# Swap by swap on a phosphatase surface: a minibinder against a Planctomycetia dual specificity phosphatase

The target is the catalytic domain of a dual specificity phosphatase from Planctomycetia.

Target sequence: MQEIEVGQLWVGHAMDTRDPHSLFDLGIRAVVDLAYEEPPTPLPRQLIYCRFPILDGAGNDAIVLQLALQTIVDLLRSGHRTLVACSAGMSRSPTLTAFALATFRGETPEAVLQRIAASRALEVKGPLWNEVAALFSKIR

Starting binder sequence: MTLEELSKIIDSKDADELYNEFIYKVDGEEVRLAGYAKDEKGELFFVNFVKKSTGDYIRVVNDSKDIKLIK

Every structure here is a computed model, and every verdict on binding comes from a predicted interface score, not a laboratory measurement.

## Strands 2 and 3, facing Ile63 and Asp61

Assume threonine were introduced in place of Val50, on the binder's strand 3, where the valine rests against the target's Ile63. Is binding to the target predicted to drop?

Yes, and by a wide margin. The model no longer settles on a way to dock the binder, so there are no new contacts to read. Threonine is close to valine in size but more polar, which may suit greasy Ile63 less well, though that alone hardly accounts for so large a fall. The starting design remains the incumbent.

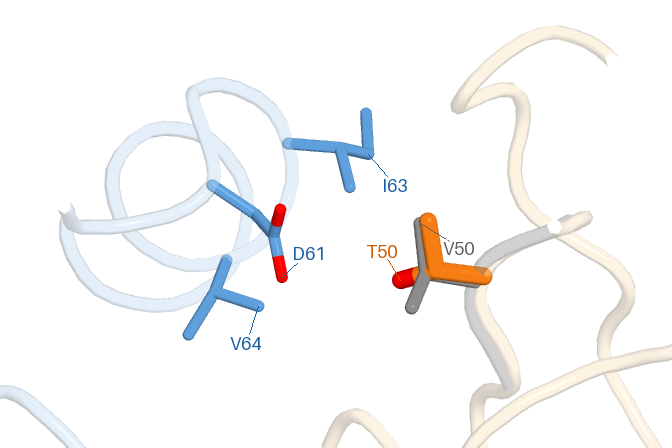
Threonine in place of Val50, laid onto the earlier design's pose, with the old side chain in gray, the new one in orange and the target's Asp61, Ile63 and Val64 in blue. The close-ups each come from a single predicted structure, whose polar contacts are dashed; a bond that most other predictions lack is treated as absent in the text.

Next comes methionine in place of Arg32, on the binder's strand 2. The arginine forms a salt bridge with the target's Asp61. Which way is binding predicted to move?

Downward: the computed binding deteriorates severely, and again no docked arrangement can be trusted. Methionine is uncharged and cannot pair with an aspartate, so losing the salt bridge is a likely cause. The incumbent stands.

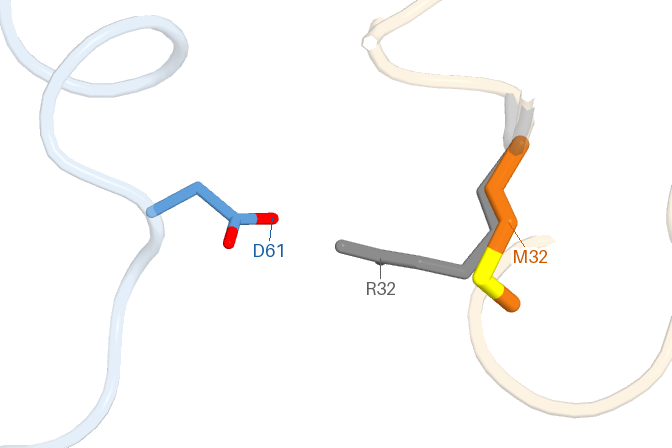
Methionine in place of Arg32, laid onto the earlier design's pose, with the target's Asp61.

## Helix 2, beside the target's Tyr36

Tyr19 on the binder's helix 2 lies against the target's Tyr36 and Pro53. For binding to the target, is phenylalanine in place of Tyr19 an upgrade or a downgrade?

An upgrade, by prediction, and a clear one. Phe19 keeps both neighbors and also reaches the target's Arg51, while the binder's own Tyr36 gains a hydrogen bond to that arginine. Dropping the hydroxyl leaves a greasier ring, which probably suits the contact with Pro53. This candidate becomes the incumbent.

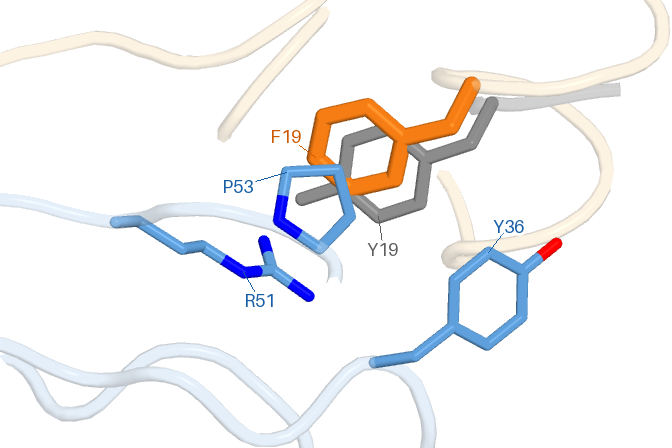
Phenylalanine in place of Tyr19, with the target's Tyr36, Arg51 and Pro53.

Two swaps now arrive together: leucine in place of Asp16 and tyrosine in place of Lys38. Asp16, on helix 2, hydrogen-bonds to the target's Tyr36; Lys38, on strand 2, pairs backbone to backbone with the target's Tyr49. Is binding predicted to drop?

Yes, it is predicted to drop. Tyr38 keeps the backbone pairing and adds side-chain contact with Tyr49, but Leu16 has only a marginal touch on the target's Tyr36. Leucine cannot replace the aspartate's hydrogen bond, a plausible cost, though the pair does not isolate it. The incumbent, with Phe19, is kept.

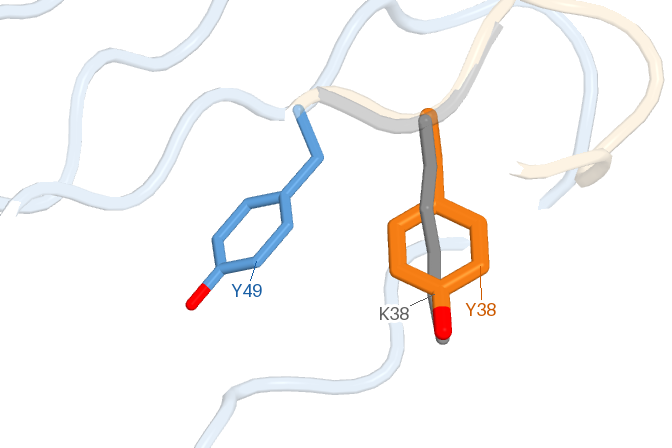
Tyrosine in place of Lys38, with the target's Tyr49.

## The middle of strand 2, and a look at helix 1

The binder's Tyr36, on strand 2, touches the target's Tyr49 and Arg51, and bonds to Arg51 through both a backbone pairing and a further hydrogen bond. For the variant with tryptophan in place of Tyr36, what is the direction of any change in binding?

Downward, according to the prediction. Trp36 keeps the backbone pairing and still lies on Arg51, but the contact with Tyr49 and the extra hydrogen bond are gone. Tryptophan is aromatic too, yet it is larger and lacks tyrosine's hydroxyl, so the fit here seems to depend on more than having a ring. The incumbent is unchanged.

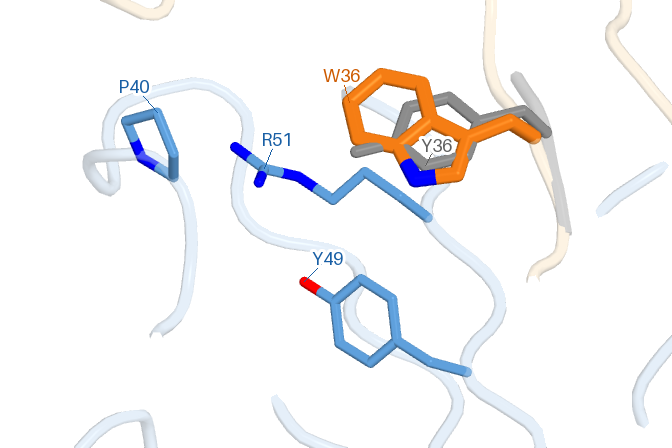
Tryptophan in place of Tyr36 on the binder, with the target's Pro40, Tyr49 and Arg51.

Leu3 sits on helix 1 and has no lasting contact with the target. Is isoleucine in place of Leu3 an upgrade or a downgrade for binding?

Neither; it is predicted to be a sideways move. Ile3 also stays clear of the target, and the two side chains are alike in size and greasiness, so a level result is unsurprising. The incumbent is retained.

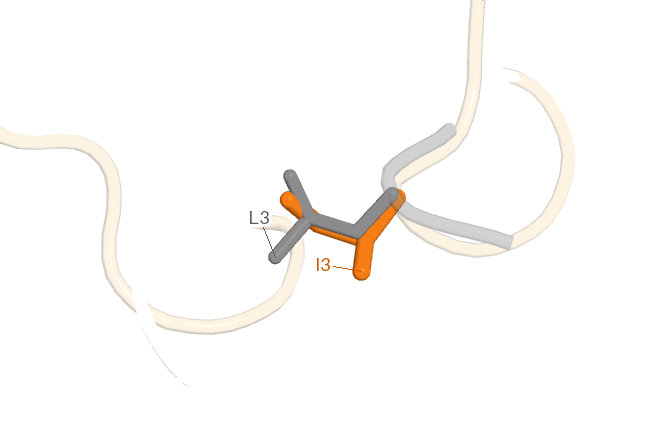
Isoleucine in place of Leu3, with no target residue close enough to be drawn.

Now assume tyrosine in place of Lys38 together with aspartate in place of Glu40. Lys38 contributes its backbone pairing with the target's Tyr49. Glu40, in the loop after strand 2, pairs through its backbone with the target's Gln46 and lies against Gln46 and Ile48. Is binding predicted to drop?

No, it is predicted to stay about level. Tyr38 again adds contact with Tyr49, while Asp40 keeps only its contact with Gln46. The shorter aspartate probably reaches less far, and the tyrosine may compensate, but the pair cannot show that. The incumbent is not replaced.

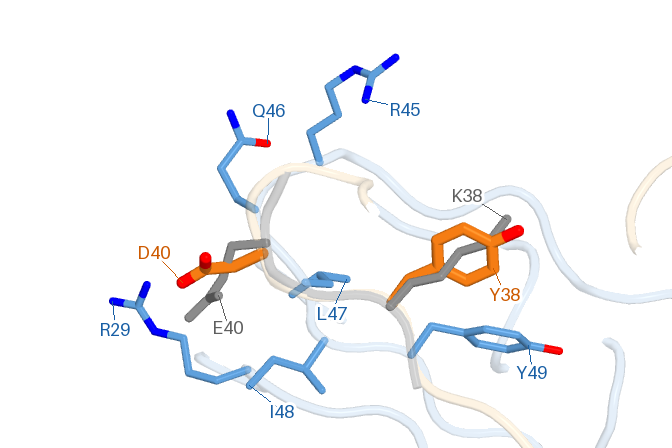
Aspartate in place of Glu40 and tyrosine in place of Lys38, with the target's Arg29, Arg45, Gln46, Leu47, Ile48 and Tyr49.

## Helix 2 again, and the loop by Gln46

Consider serine in place of Ala15 with leucine in place of Asp16. Both old residues face the target's Tyr36 from helix 2: the alanine by simple contact, the aspartate by a hydrogen bond. What direction does binding take?

Sharply downward, in the prediction. Ser15 stays against Tyr36 and gains hydrogen bonds to that residue's backbone and to Arg51, yet Leu16 makes only a glancing contact. The lost Asp16 hydrogen bond may outweigh the serine's gains, though two swaps made together cannot prove it. The incumbent holds.

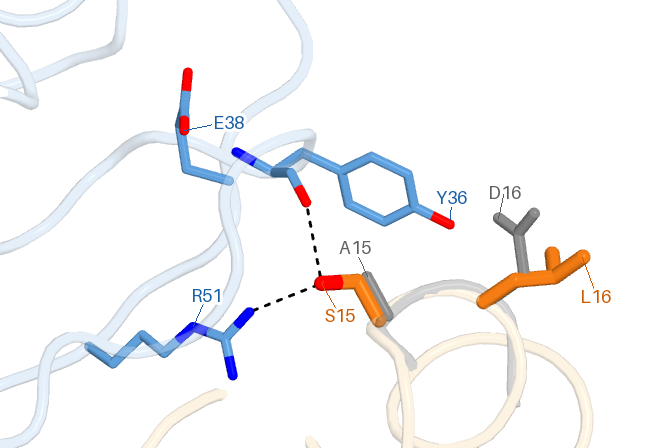
Serine in place of Ala15 and leucine in place of Asp16, with the target's Tyr36, Glu38 and Arg51.

The same serine in place of Ala15 can be joined instead by aspartate in place of Glu40. The starting points are alanine's contact with the target's Tyr36, and glutamate's backbone pairing with Gln46 plus its contacts with Gln46 and Ile48. Upgrade or downgrade?

Neither; the computed binding is about the same. Ser15 makes the same new hydrogen bonds as before. Asp40 keeps its hold on Gln46 and forms a salt bridge with the target's Arg29, but loses Ile48. Extra polar bonds evidently need not bring a predicted gain. The incumbent carries on.

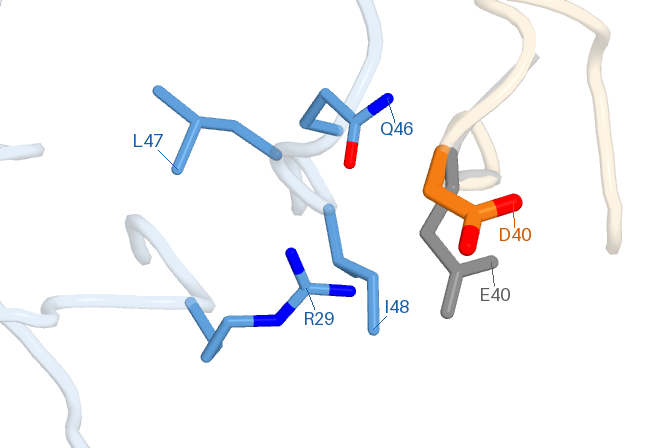
Aspartate in place of Glu40, with the target's Arg29, Gln46, Leu47 and Ile48.

## Small and greasy positions around the center

Assume aspartate in place of Ala34 and tyrosine in place of Phe45. Ala34, on strand 2, is only loosely near the target's Phe52, Pro53 and Val64; Phe45, on strand 3, grazes Ile48. Is binding predicted to drop?

Yes, drastically, with no dependable docking left to inspect. A charged aspartate near such greasy neighbors is a reasonable suspect, but the tyrosine's share is unknown. The incumbent stays put.

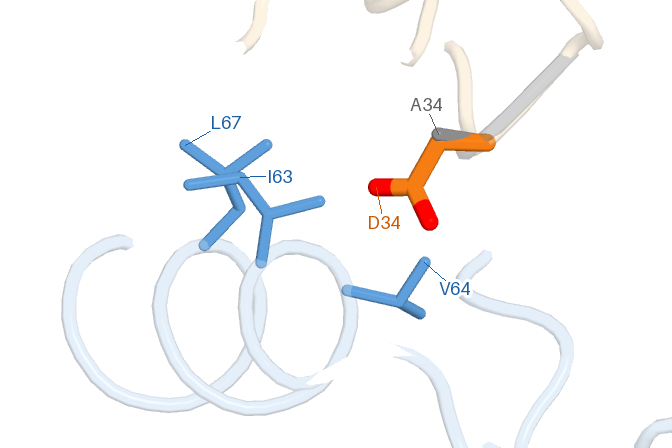
Aspartate in place of Ala34, laid onto the earlier design's pose, with the target's Ile63, Val64 and Leu67.

Position 19 returns, this time with arginine in place of Phe19. The phenylalanine touches the target's Tyr36, Arg51 and Pro53. Which direction is predicted for binding?

Steeply downward, and the model loses its grip on how the two proteins meet. Arginine is charged where phenylalanine is greasy, and it would sit near the target's own Arg51, so repulsion between like charges may add to the loss. The incumbent keeps Phe19.

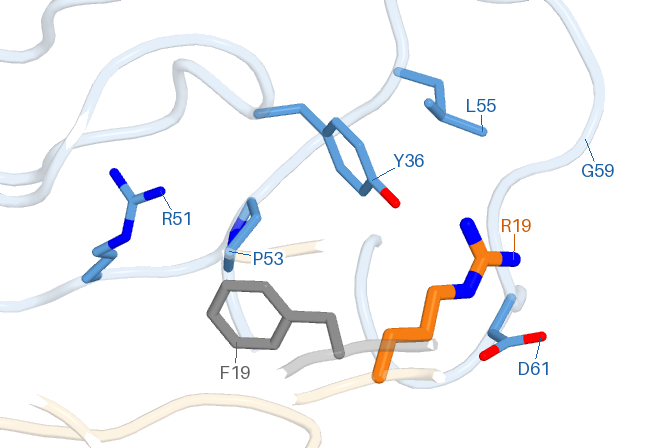
Arginine in place of Phe19, with the target's Tyr36, Arg51, Pro53, Leu55, Gly59 and Asp61.

Arginine in place of Leu18 comes with glutamine in place of Arg32. Leu18, on helix 2, has a slight contact with the target's Arg51, and Arg32 holds its salt bridge with Asp61. Is this double swap an upgrade or a downgrade?

A downgrade, and a large one by prediction, with no reliable docked form. Glutamine is polar but neutral, so it cannot restore the charge pairing with Asp61. The new arginine near Arg51 could also hurt, and the two effects cannot be separated. The incumbent remains.

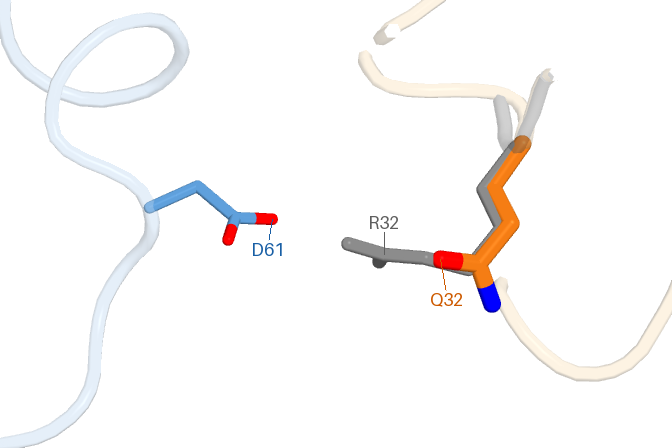
Glutamine in place of Arg32, laid onto the earlier design's pose, with the target's Asp61.

## The binder's aromatic side chains

Assume serine in place of the binder's Tyr36 and phenylalanine in place of Tyr57. Tyr36 covers the target's Tyr49 and bonds with Arg51; Tyr57, on strand 4, lies against Ile63 and Leu67. Is binding predicted to drop?

Yes, very strongly, and the docking becomes unreadable. Serine is far too small to cover what the tyrosine did, a likely contributor, but the change at Tyr57 is mixed in. The incumbent is untouched.

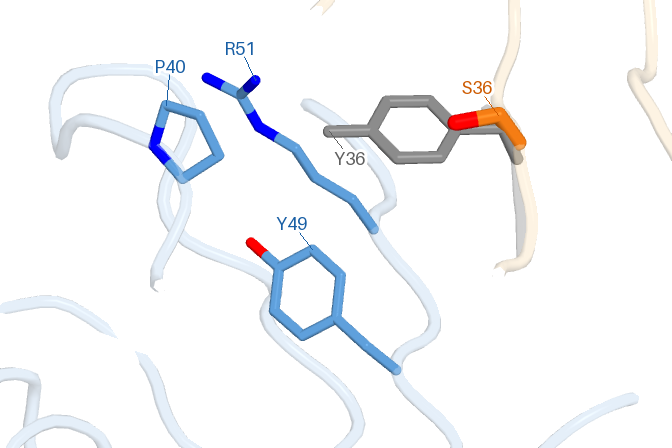
Serine in place of Tyr36 on the binder, laid onto the earlier design's pose, with the target's Pro40, Tyr49 and Arg51.

Glutamate in place of Asp16 is paired with tryptophan in place of Leu18. The aspartate hydrogen-bonds to the target's Tyr36, and the leucine has its faint contact with Arg51. Where does binding go?

Far downward, as predicted. Yet Glu16 keeps the hydrogen bond, Trp18 settles against Arg51 and Pro53, and Ala15 also reaches Pro53. The one listed loss is Phe19's contact with Arg51. The bulky tryptophan may be crowding its neighbors, but the contacts do not explain so large a fall. The incumbent survives.

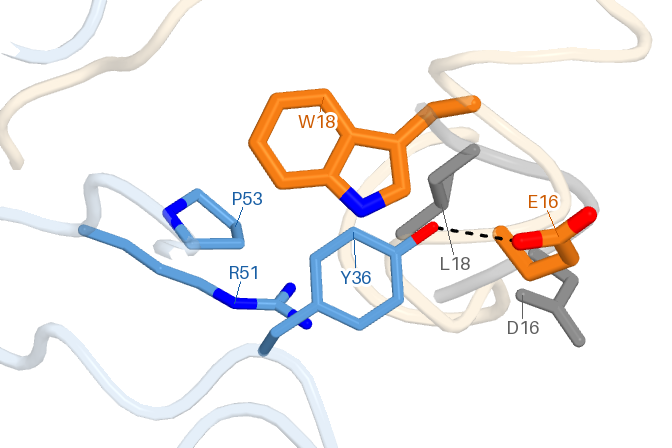
Tryptophan in place of Leu18 and glutamate in place of Asp16, with the target's Tyr36, Arg51 and Pro53.

Tyrosine in place of Phe22 joins isoleucine in place of the binder's Tyr36. Phe22, in a loop, has no steady contact with the target; Tyr36 has its contacts with Tyr49 and Arg51. Upgrade or downgrade?

A downgrade, predicted to be severe, with no trustworthy arrangement of the complex. Isoleucine is greasy but has neither ring nor hydroxyl, so it probably cannot do tyrosine's work, although Phe22 changed too. The incumbent is kept as it was.

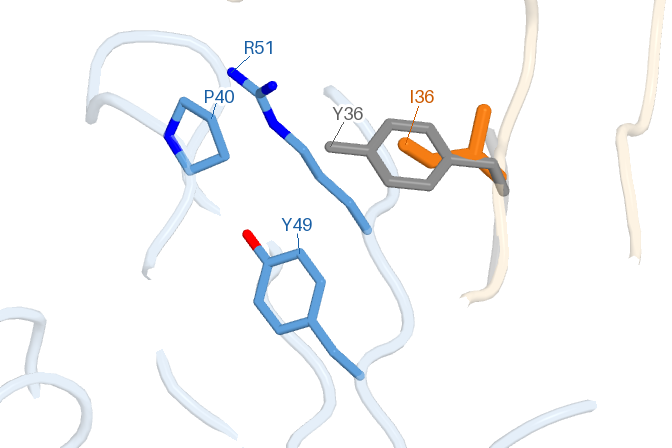
Isoleucine in place of Tyr36 on the binder, laid onto the earlier design's pose, with the target's Pro40, Tyr49 and Arg51.

Assume phenylalanine in place of Tyr57 and isoleucine in place of Arg59, both on strand 4. Tyr57 rests on the target's Ile63 and Leu67, while Arg59 just brushes Leu67. Is binding predicted to drop?

Yes, by a large amount, and the docked position dissolves. The swaps remove a hydroxyl and a positive charge, and either could matter; with no contacts to compare, the cause stays open. The incumbent does not change.

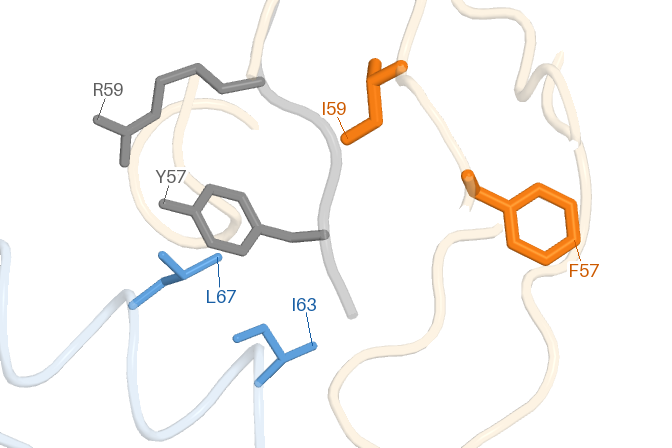
Phenylalanine in place of Tyr57 and isoleucine in place of Arg59, laid onto the earlier design's pose, with the target's Ile63 and Leu67.

## Strand 3 and the loop beyond it

Aspartate in place of Asn48 is combined with glutamate in place of Ser53. Asn48, on strand 3, lies against the target's Leu67; Ser53, in a loop, has no steady contact. What is the direction of any change in binding?

Upward: binding is predicted to improve clearly. Asp48 still rests on Leu67 and Glu53 still touches nothing lasting. Elsewhere, the binder's Phe46 gains contact with the target's Phe52, while Phe19 gives up Tyr36 and Arg51 and keeps Pro53. Both swaps add negative charge, but the contacts do not show why that should help or which swap matters. The pair is carried forward in a new incumbent.

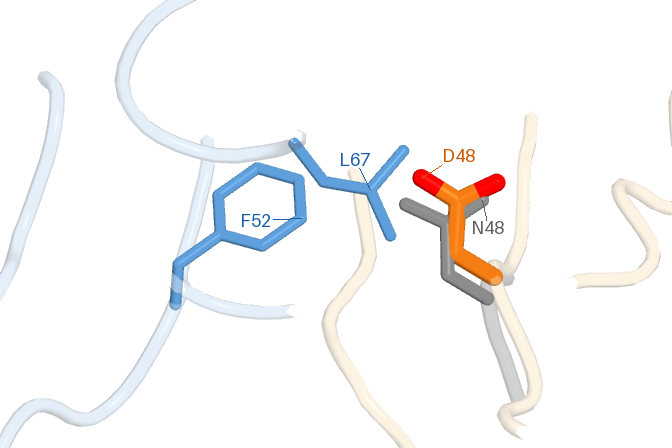
Aspartate in place of Asn48, with the target's Phe52 and Leu67.

On this background, tyrosine in place of Lys38 is tried with threonine in place of Val50. Lys38 has its backbone pairing with the target's Tyr49, and Val50 its contact with Ile63. Is the double swap an upgrade or a downgrade?

Neither; the prediction is roughly level. Tyr38 keeps the pairing and adds contact with Tyr49, and Thr50 stays against Ile63. Threonine's methyl group can still offer a greasy surface, so its harm in the starting design looks dependent on context. The incumbent stays.

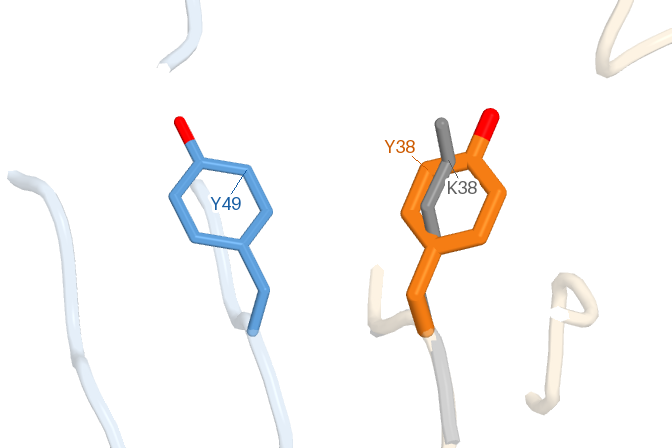
Tyrosine in place of Lys38, with the target's Tyr49.

## The complex as it ends up

The best design overall carries Phe19, Asp48 and Glu53, and its predicted binding is far stronger than that of the starting design.

Final binder sequence: MTLEELSKIIDSKDADELFNEFIYKVDGEEVRLAGYAKDEKGELFFVDFVKKETGDYIRVVNDSKDIKLIK

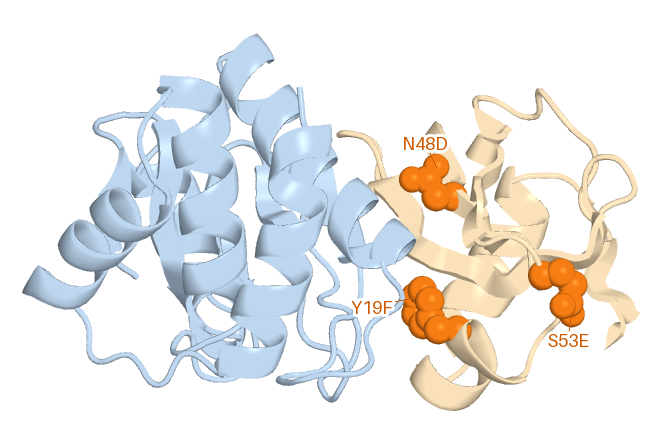
The whole final complex, with the target in pale blue, the binder in pale orange and the side chains that differ from the start as orange spheres.

## What this target wants from a binder

The predictions favor a greasy aromatic at position 19, against the target's Pro53: phenylalanine beats tyrosine, and arginine fails badly. At position 36 they favor tyrosine, which covers Tyr49 and bonds with Arg51. Tryptophan alone is worse there, and serine and isoleucine fare badly in pairs.

Position 32 calls for a positive charge facing Asp61. Methionine alone is very costly, and glutamine does no better in its pair. At position 16, an acid that hydrogen-bonds to the target's Tyr36 looks worth keeping, since both pairs containing leucine fall. Glutamate keeps the bond but appears only beside a disruptive or disrupted neighbor, so it remains unsettled.

Positions 38 and 40 look more forgiving. The backbone pairings with Tyr49 and Gln46 frame this edge, and tyrosine at 38 or aspartate at 40 can be accommodated in level pairs. Position 50 needs a side chain that can rest on Ile63: valine is the safer choice, with threonine tolerated only in the later background. Tyr57, against Ile63 and Leu67, is best left alone until phenylalanine is tested there by itself.

Acids at 48 and 53 are favored as a pair, with their separate shares unknown. What to avoid is charge placed among greasy neighbors, bulk added beside Phe19, and the assumption that more contacts mean stronger predicted binding.